# A Nanobody at the Strands and Loops of a DUF6188 Protein

A histidine on a β-strand marks the site where this nanobody meets its target, a DUF6188 family protein from Paenibacillus. Two isoleucines and a tyrosine add nonpolar surface to the site, and polar and acidic side chains complete it. Every structure and binding outcome described here is a computed prediction, with no experimental measurement behind it.

Target sequence: MQRNTSNINFVSVIGQKVNEINRMYPILILDDGHLTIECPWRLRKGNRVIVGQPETKIEDKKDKAFLEFEEALVGNTIKDIIHYEDISDLSVAFDGDVYLDLFHDSSWYEGWQLQGPGSFFVVSTPGGGYSHWKED

Starting nanobody: QVKLEESGGGLVQAGGSLRLSCAASGRIFKIFPMGWFRQTPGKERELVAAIDRGSGRTHYADSVKGRFTISRDNAKSTVYLQMNSLKPEDTAVYYCAALLNLGRPIYWGPGTQVTVSS

This is the structural model for those sequences.
């Protein structure tokens, strides 16, 4: 099954490094931008799930879950980004065969926000749409 | 680690002026809108002023509009609050903050005391 990807040009975000992670949402703090995650997510290496959002919702598992998340991503570099325009799922590829998948799941809340250099900004909107600003 | 640090607080007479500075780590300054909050004893911190991460848009609490000006110096990764026509009710601890959506603070400075005597 093939899903349509959006026409968003992610070239200015590709090559950004993750410098630190704020666990609150979480937020990936990039060289010049951020990825704020307020929707379900999973972290993979290839086709194997390393850690997902459910582990962060369990009090005695959340610290380990965030450590695994941070160990895979802090210092890593964005290699590619795929935005599925049908419902605004996002897949972010990093070096080392590492992938972060975000799933927009709310009719009421925003799911994720991606800010890059200059005026680049994309947000998944309630219901699975999106809004985007081009770097030009 | 300290990501934001305020300076410029102190004691001033009513009608006077002060300028607060907030030095931010370059990455935090570059990525997020910045704001100033203030807190008096027994009350929650309240937003005083905010400025977006570009050159641009500002927002002010009604109680300070026309008297306070937020600005930024991108070369120094510093945000300022110019406070003019100060009143005793402006007495508070002033905090610099980095903001997320809808003015939600995610990083705070340690705060600086401003005291306005009558």

Residues are numbered sequentially along each chain, not by an antibody scheme. The histidine is target H34, and binder I31 and F32, both in CDR1, rest against it. From CDR2, binder R53 reaches target D32, Q115, G116 and G118, while CDR3 meets target Y25, E38 and Q113. Each design makes one edit to the incumbent, the best design so far, which is initially the starting nanobody.

## Around target H34 and E38

The first design changes I to R at position 31, where the binder's isoleucine lies against target G33 and H34. The variant is predicted to bind far less tightly than the incumbent. Its placement is uncertain, so no new contacts can be assigned. A long, charged side chain probably suits this spot less well than a compact, nonpolar one. The edit is dropped.

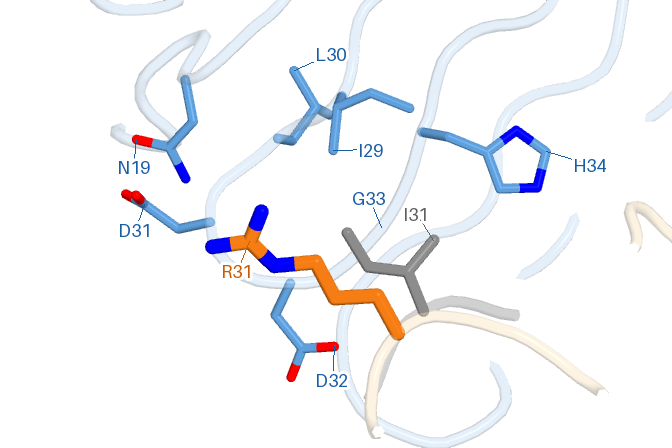
I to R at binder position 31, with the old side chain gray, the new one orange and target residues, including G33 and H34, blue. Here and below, any dashes link polar atoms that lie close in one sampled model; the text goes by what most predictions agree on, which may be fewer bonds.

In CDR3, L to E at position 100 replaces a leucine that only grazes target H34 and T36. The edit sharply lowers predicted affinity and is discarded. No dependable binding geometry emerges, but a carboxylate partly shielded from water would be costly here in a way that leucine is not.

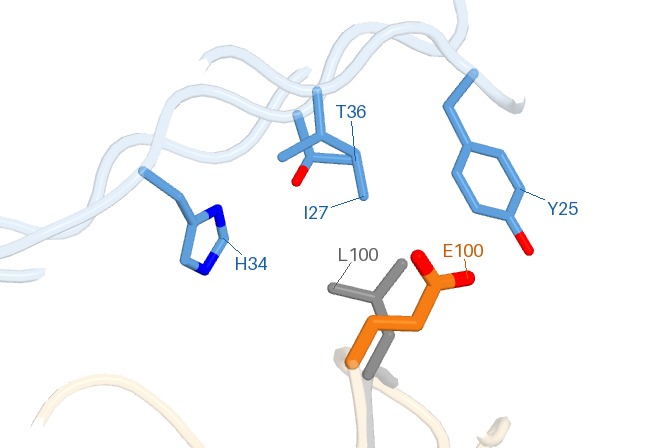
L to E at binder position 100, laid onto the incumbent's pose, with target Y25, I27, H34 and T36.

I to Y at position 31 puts an aromatic ring where isoleucine meets target G33 and H34. Relative to the incumbent, this makes a much poorer predicted binder, and isoleucine stays. The complex cannot be modelled with confidence. Tyrosine offers ample nonpolar surface, so the difficulty may be its size or shape.

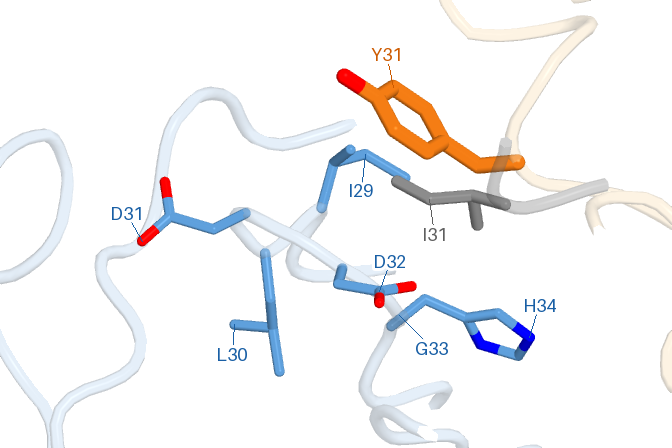
I to Y at binder position 31, with target I29, G33 and H34.

R to Y at position 104 exchanges the CDR3 arginine that forms a salt bridge with target E38. By the model's reckoning, the variant is a weaker binder than the incumbent, which stands. Where the tyrosine settles is unclear, but it cannot supply a positive charge, and the lost ion pair is the likely cost.

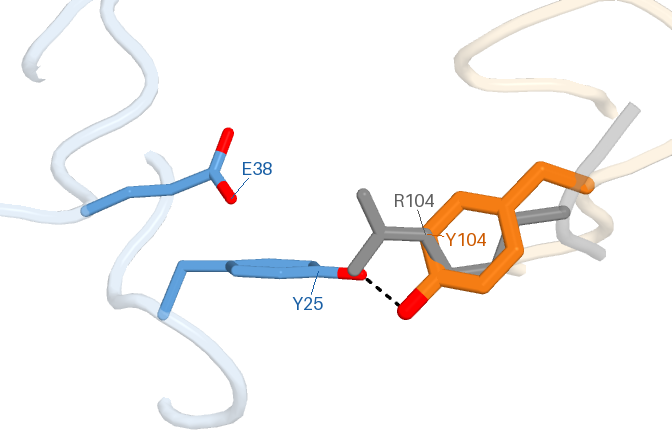
R to Y at binder position 104, with target Y25 and E38.

Consider I to Q at position 31, which offers target G33 and H34 a neutral amide in place of isoleucine. Predicted affinity is lowered, though less severely than with arginine or tyrosine, and the edit is set aside. Its contacts are unresolved. Glutamine may be easier to accommodate than those larger residues while still lacking isoleucine's hydrophobic fit.

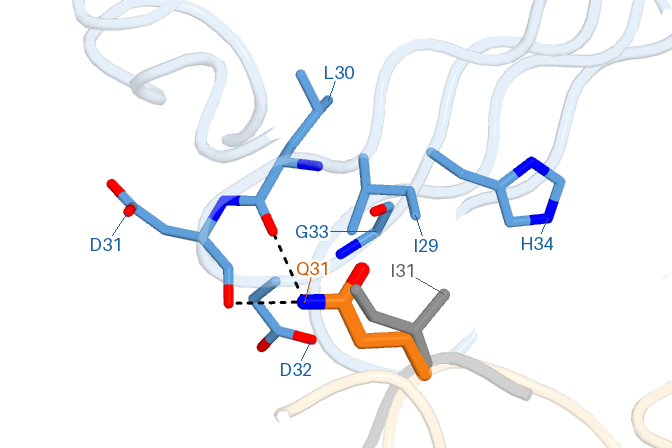
I to Q at binder position 31, with the target segment from I29 to H34.

## The surface around target I29 and I27

R to L at position 27 alters a CDR1 arginine that hydrogen-bonds to target N19 and lies along both N19 and I29. The computed verdict is strongly affinity-reducing, so arginine is kept. No reliable arrangement is found for the variant. Leucine is shorter and its side chain donates no hydrogen bond, which suggests that nonpolar contact alone is insufficient here.

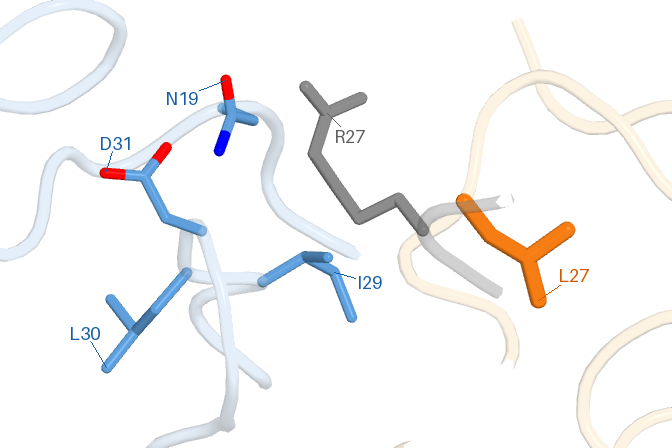
R to L at binder position 27, laid onto the incumbent's pose, with target N19, I29 and D31.

Y to A at position 107 trims a CDR3 tyrosine that brushes target N22 and I29. The modelled complex holds together far less tightly than the incumbent's, and the edit is dropped. Its geometry is uncertain, and such light starting contacts do not explain so large a loss. The ring may help support the binder's own loop.

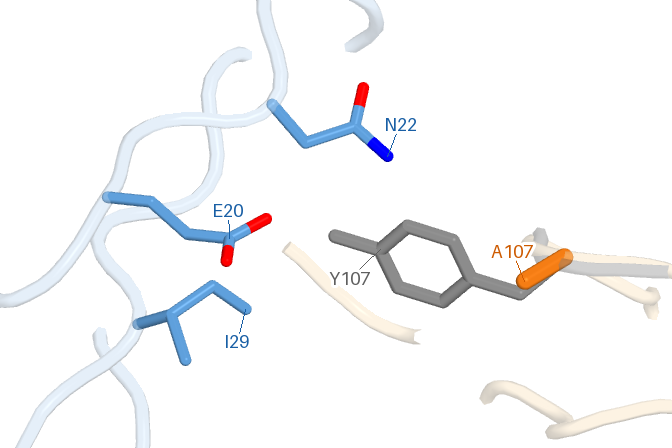
Y to A at binder position 107, laid onto the incumbent's pose, with target E20, N22 and I29.

I to D at position 31 substitutes a short acid for the isoleucine against target G33 and H34. This greatly lowers expected affinity and is not retained. Although the variant cannot be placed reliably, aspartate plausibly gives up hydrophobic contact while bringing negative charge near target D31 and D32.

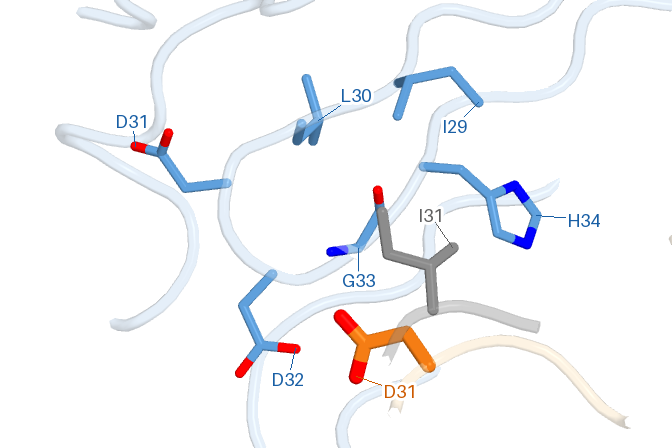
I to D at binder position 31, laid onto the incumbent's pose, with target D31, D32, G33 and H34.

L to D at position 99 changes a CDR3 leucine that has no consistent contact with the target. Relative to the incumbent, the result is a far poorer binder in the prediction, and leucine remains. No trustworthy complex emerges, and direct contacts offer no explanation. The leucine may pack within the nanobody and help shape CDR3.

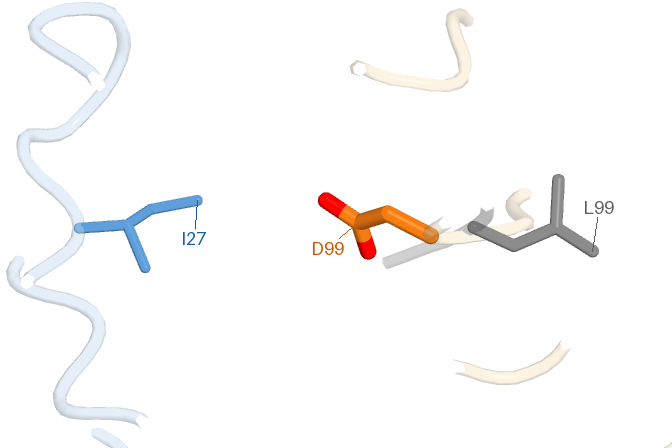
L to D at binder position 99, laid onto the incumbent's pose, with target I27.

F to W at position 32 enlarges the CDR1 ring that sits against target I29 and H34. By the model's reckoning, this variant is a much weaker binder, so phenylalanine is kept. The new ring's position is undetermined. Since both residues are aromatic, the result suggests a space too closely fitted for an indole.

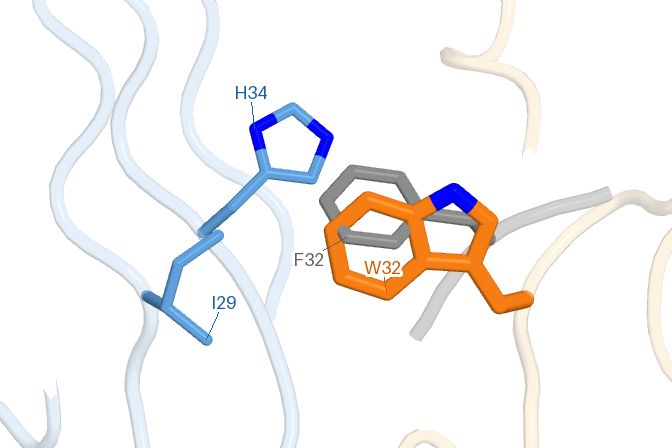
F to W at binder position 32, laid onto the incumbent's pose, with target I29 and H34.

Consider R to M at position 27, which puts a flexible, uncharged chain where arginine meets target N19 and I29. Computed affinity falls steeply, and the incumbent stands. The binding geometry is again in doubt. Taken with the leucine result, this points to a need for arginine's guanidinium group, whether for its reach, charge or hydrogen bonding.

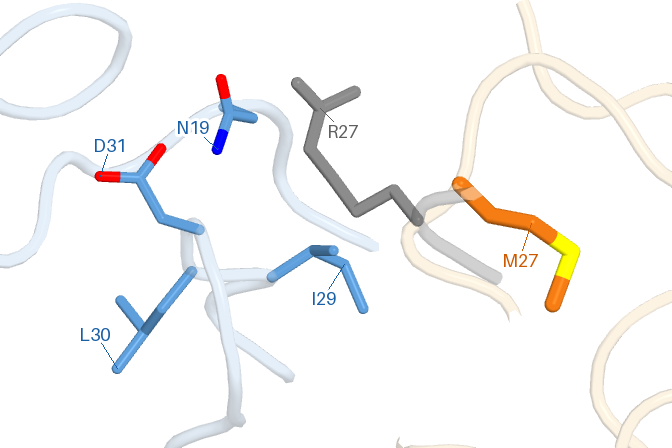
R to M at binder position 27, laid onto the incumbent's pose, with target N19, I29 and D31.

## Along the binder's CDR3

L to H at position 100 brings a polar ring to the place where leucine lightly meets target H34 and T36. The prediction marks the edit as affinity-reducing, and it is discarded. The histidine's contacts cannot be established. The penalty is milder than with glutamate, consistent with a nonpolar position that tolerates a mostly neutral residue better than an acid.

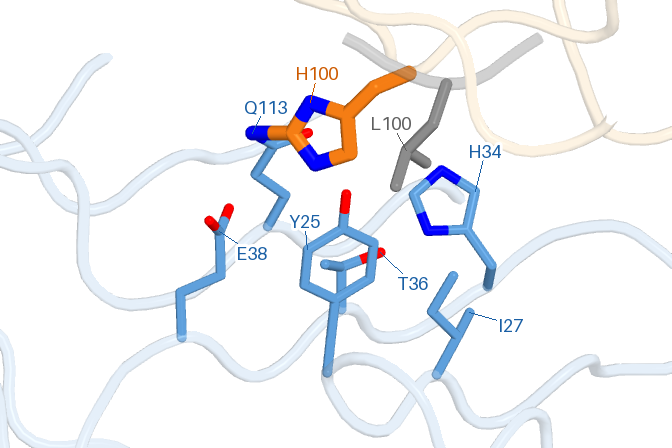
L to H at binder position 100, with target Y25, I27, H34 and T36.

Y to R at position 107 puts a cation in place of the tyrosine that skims target N22 and I29. The variant is predicted to bind about as tightly as the incumbent and does not replace it. The arginine forms a salt bridge with target E20. Binder I106 gains a backbone hydrogen bond to target N22 and contact with target I27, while binder R53 loses its hydrogen bond to the backbone of target G116. Gains and losses may cancel. Set beside the alanine result, this suggests that the position needs a substantial side chain, though not necessarily a ring.

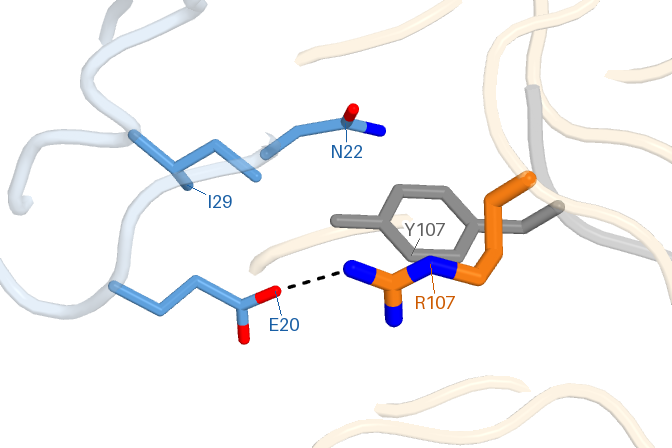
Y to R at binder position 107, with target E20, N22 and I29.

I to E at position 106 replaces the isoleucine that leans on target Y25. The edit lowers modelled affinity by a wide margin and is dropped. The variant has no well-defined placement, but a carboxylate is probably a poor partner for the nonpolar surfaces of target Y25 and nearby I27.

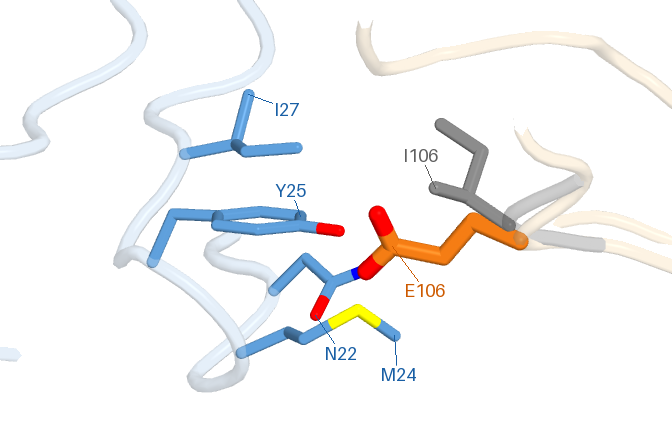
I to E at binder position 106, laid onto the incumbent's pose, with target N22, M24, Y25 and I27.

N to D at position 101 turns an amide that hydrogen-bonds to target Q113 into an acid of similar shape. Relative to the incumbent, this makes a better predicted binder, which becomes the new incumbent. The aspartate itself holds no lasting contact with the target. Elsewhere, binder R27 gains a salt bridge with target D31, binder R53 a hydrogen bond to target Q115, and binder I106 contact with target I27. Local contacts do not explain the improvement, which may come from a shift in how the loops sit.

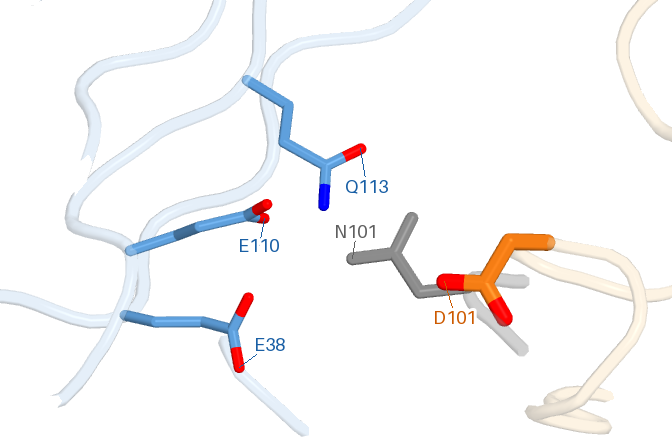
N to D at binder position 101, with target E38, E110 and Q113.

## The target loops at D31 and S119

With binder D101 in place, K to R at position 30 changes a CDR1 lysine that rests against target D32. By the model's reckoning, the variant is a stronger binder than the incumbent, and the edit is carried forward. The arginine hydrogen-bonds to the backbone of target D31. It preserves positive charge beside an acidic loop, and its longer reach and additional donors probably make the backbone carbonyl accessible.

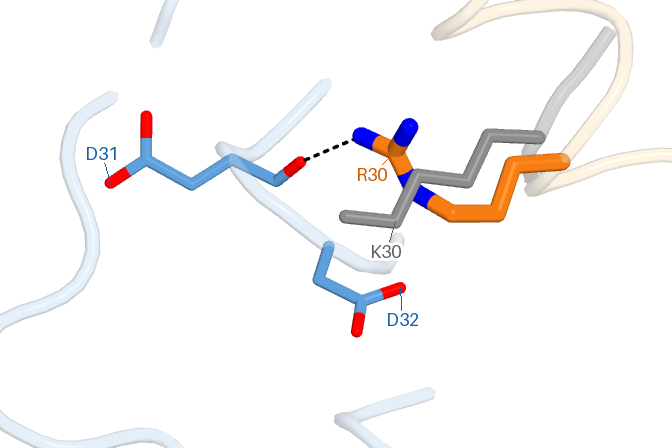
K to R at binder position 30, with target D31 and D32.

On the binder carrying D101 and R30, G to L at position 54 adds a side chain to a CDR2 glycine that has no regular partner on the target. Predicted affinity is raised, and this design becomes the incumbent. The leucine settles against target S119, probably extending the interface over loop surface that glycine leaves uncovered.

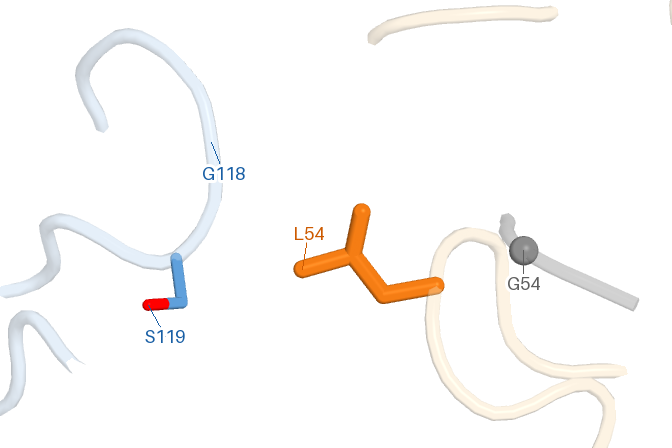
G to L at binder position 54, with target G118 and S119.

## The whole interface

The best design overall combines N to D at position 101, K to R at position 30 and G to L at position 54. It is predicted to bind far better than the starting nanobody, and its interface is modelled with confidence.

Final nanobody: QVKLEESGGGLVQAGGSLRLSCAASGRIFRIFPMGWFRQTPGKERELVAAIDRLSGRTHYADSVKGRFTISRDNAKSTVYLQMNSLKPEDTAVYYCAALLDLGRPIYWGPGTQVTVSS

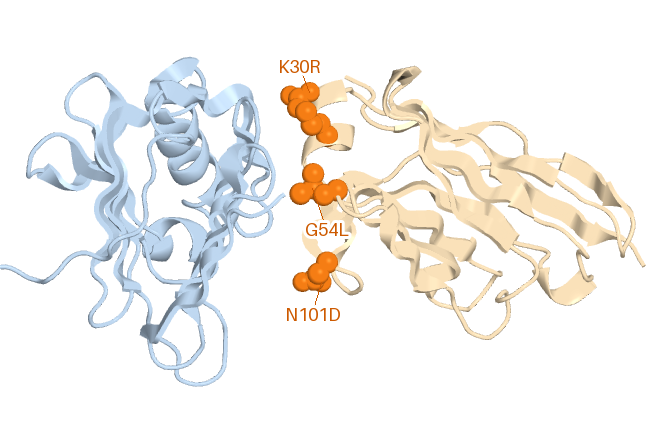
The whole final complex, with the target pale blue, the binder pale orange and the changed side chains R30, L54 and D101 as orange spheres.

The predictions favor a closely fitted nonpolar center, with binder I31 against target G33 and H34 and binder F32 against target I29 and H34. CDR3 adds aliphatic contacts, which in the final complex join binder L100 to target Y25 and binder I106 to target I27. In CDR2, leucine is preferred to glycine at position 54, beside target S119.

Around this center, they favor long basic side chains and hydrogen bond donors. Binder R27 bonds to target N19, binder R30 engages the backbone of target D31 and the charge of target D32, and binder R104 pairs with target E38. Binder K3 pairs with target E20 and binder R53 meets target Q115 and G118, although no edit tests either. Binder position 107 accepts tyrosine or arginine, both able to reach target E20, and position 101 does better with aspartate than asparagine, apparently indirectly.

The predictions disfavor polar, charged or bulkier replacements for binder I31, tryptophan at position 32, acids at positions 99, 100 and 106, and histidine at position 100. They also argue against trading the arginines at positions 27 and 104 for the neutral residues tried, or cutting position 107 back to alanine. As binder L99 and Y107 show, a side chain that starts with little target contact can still matter greatly to predicted binding.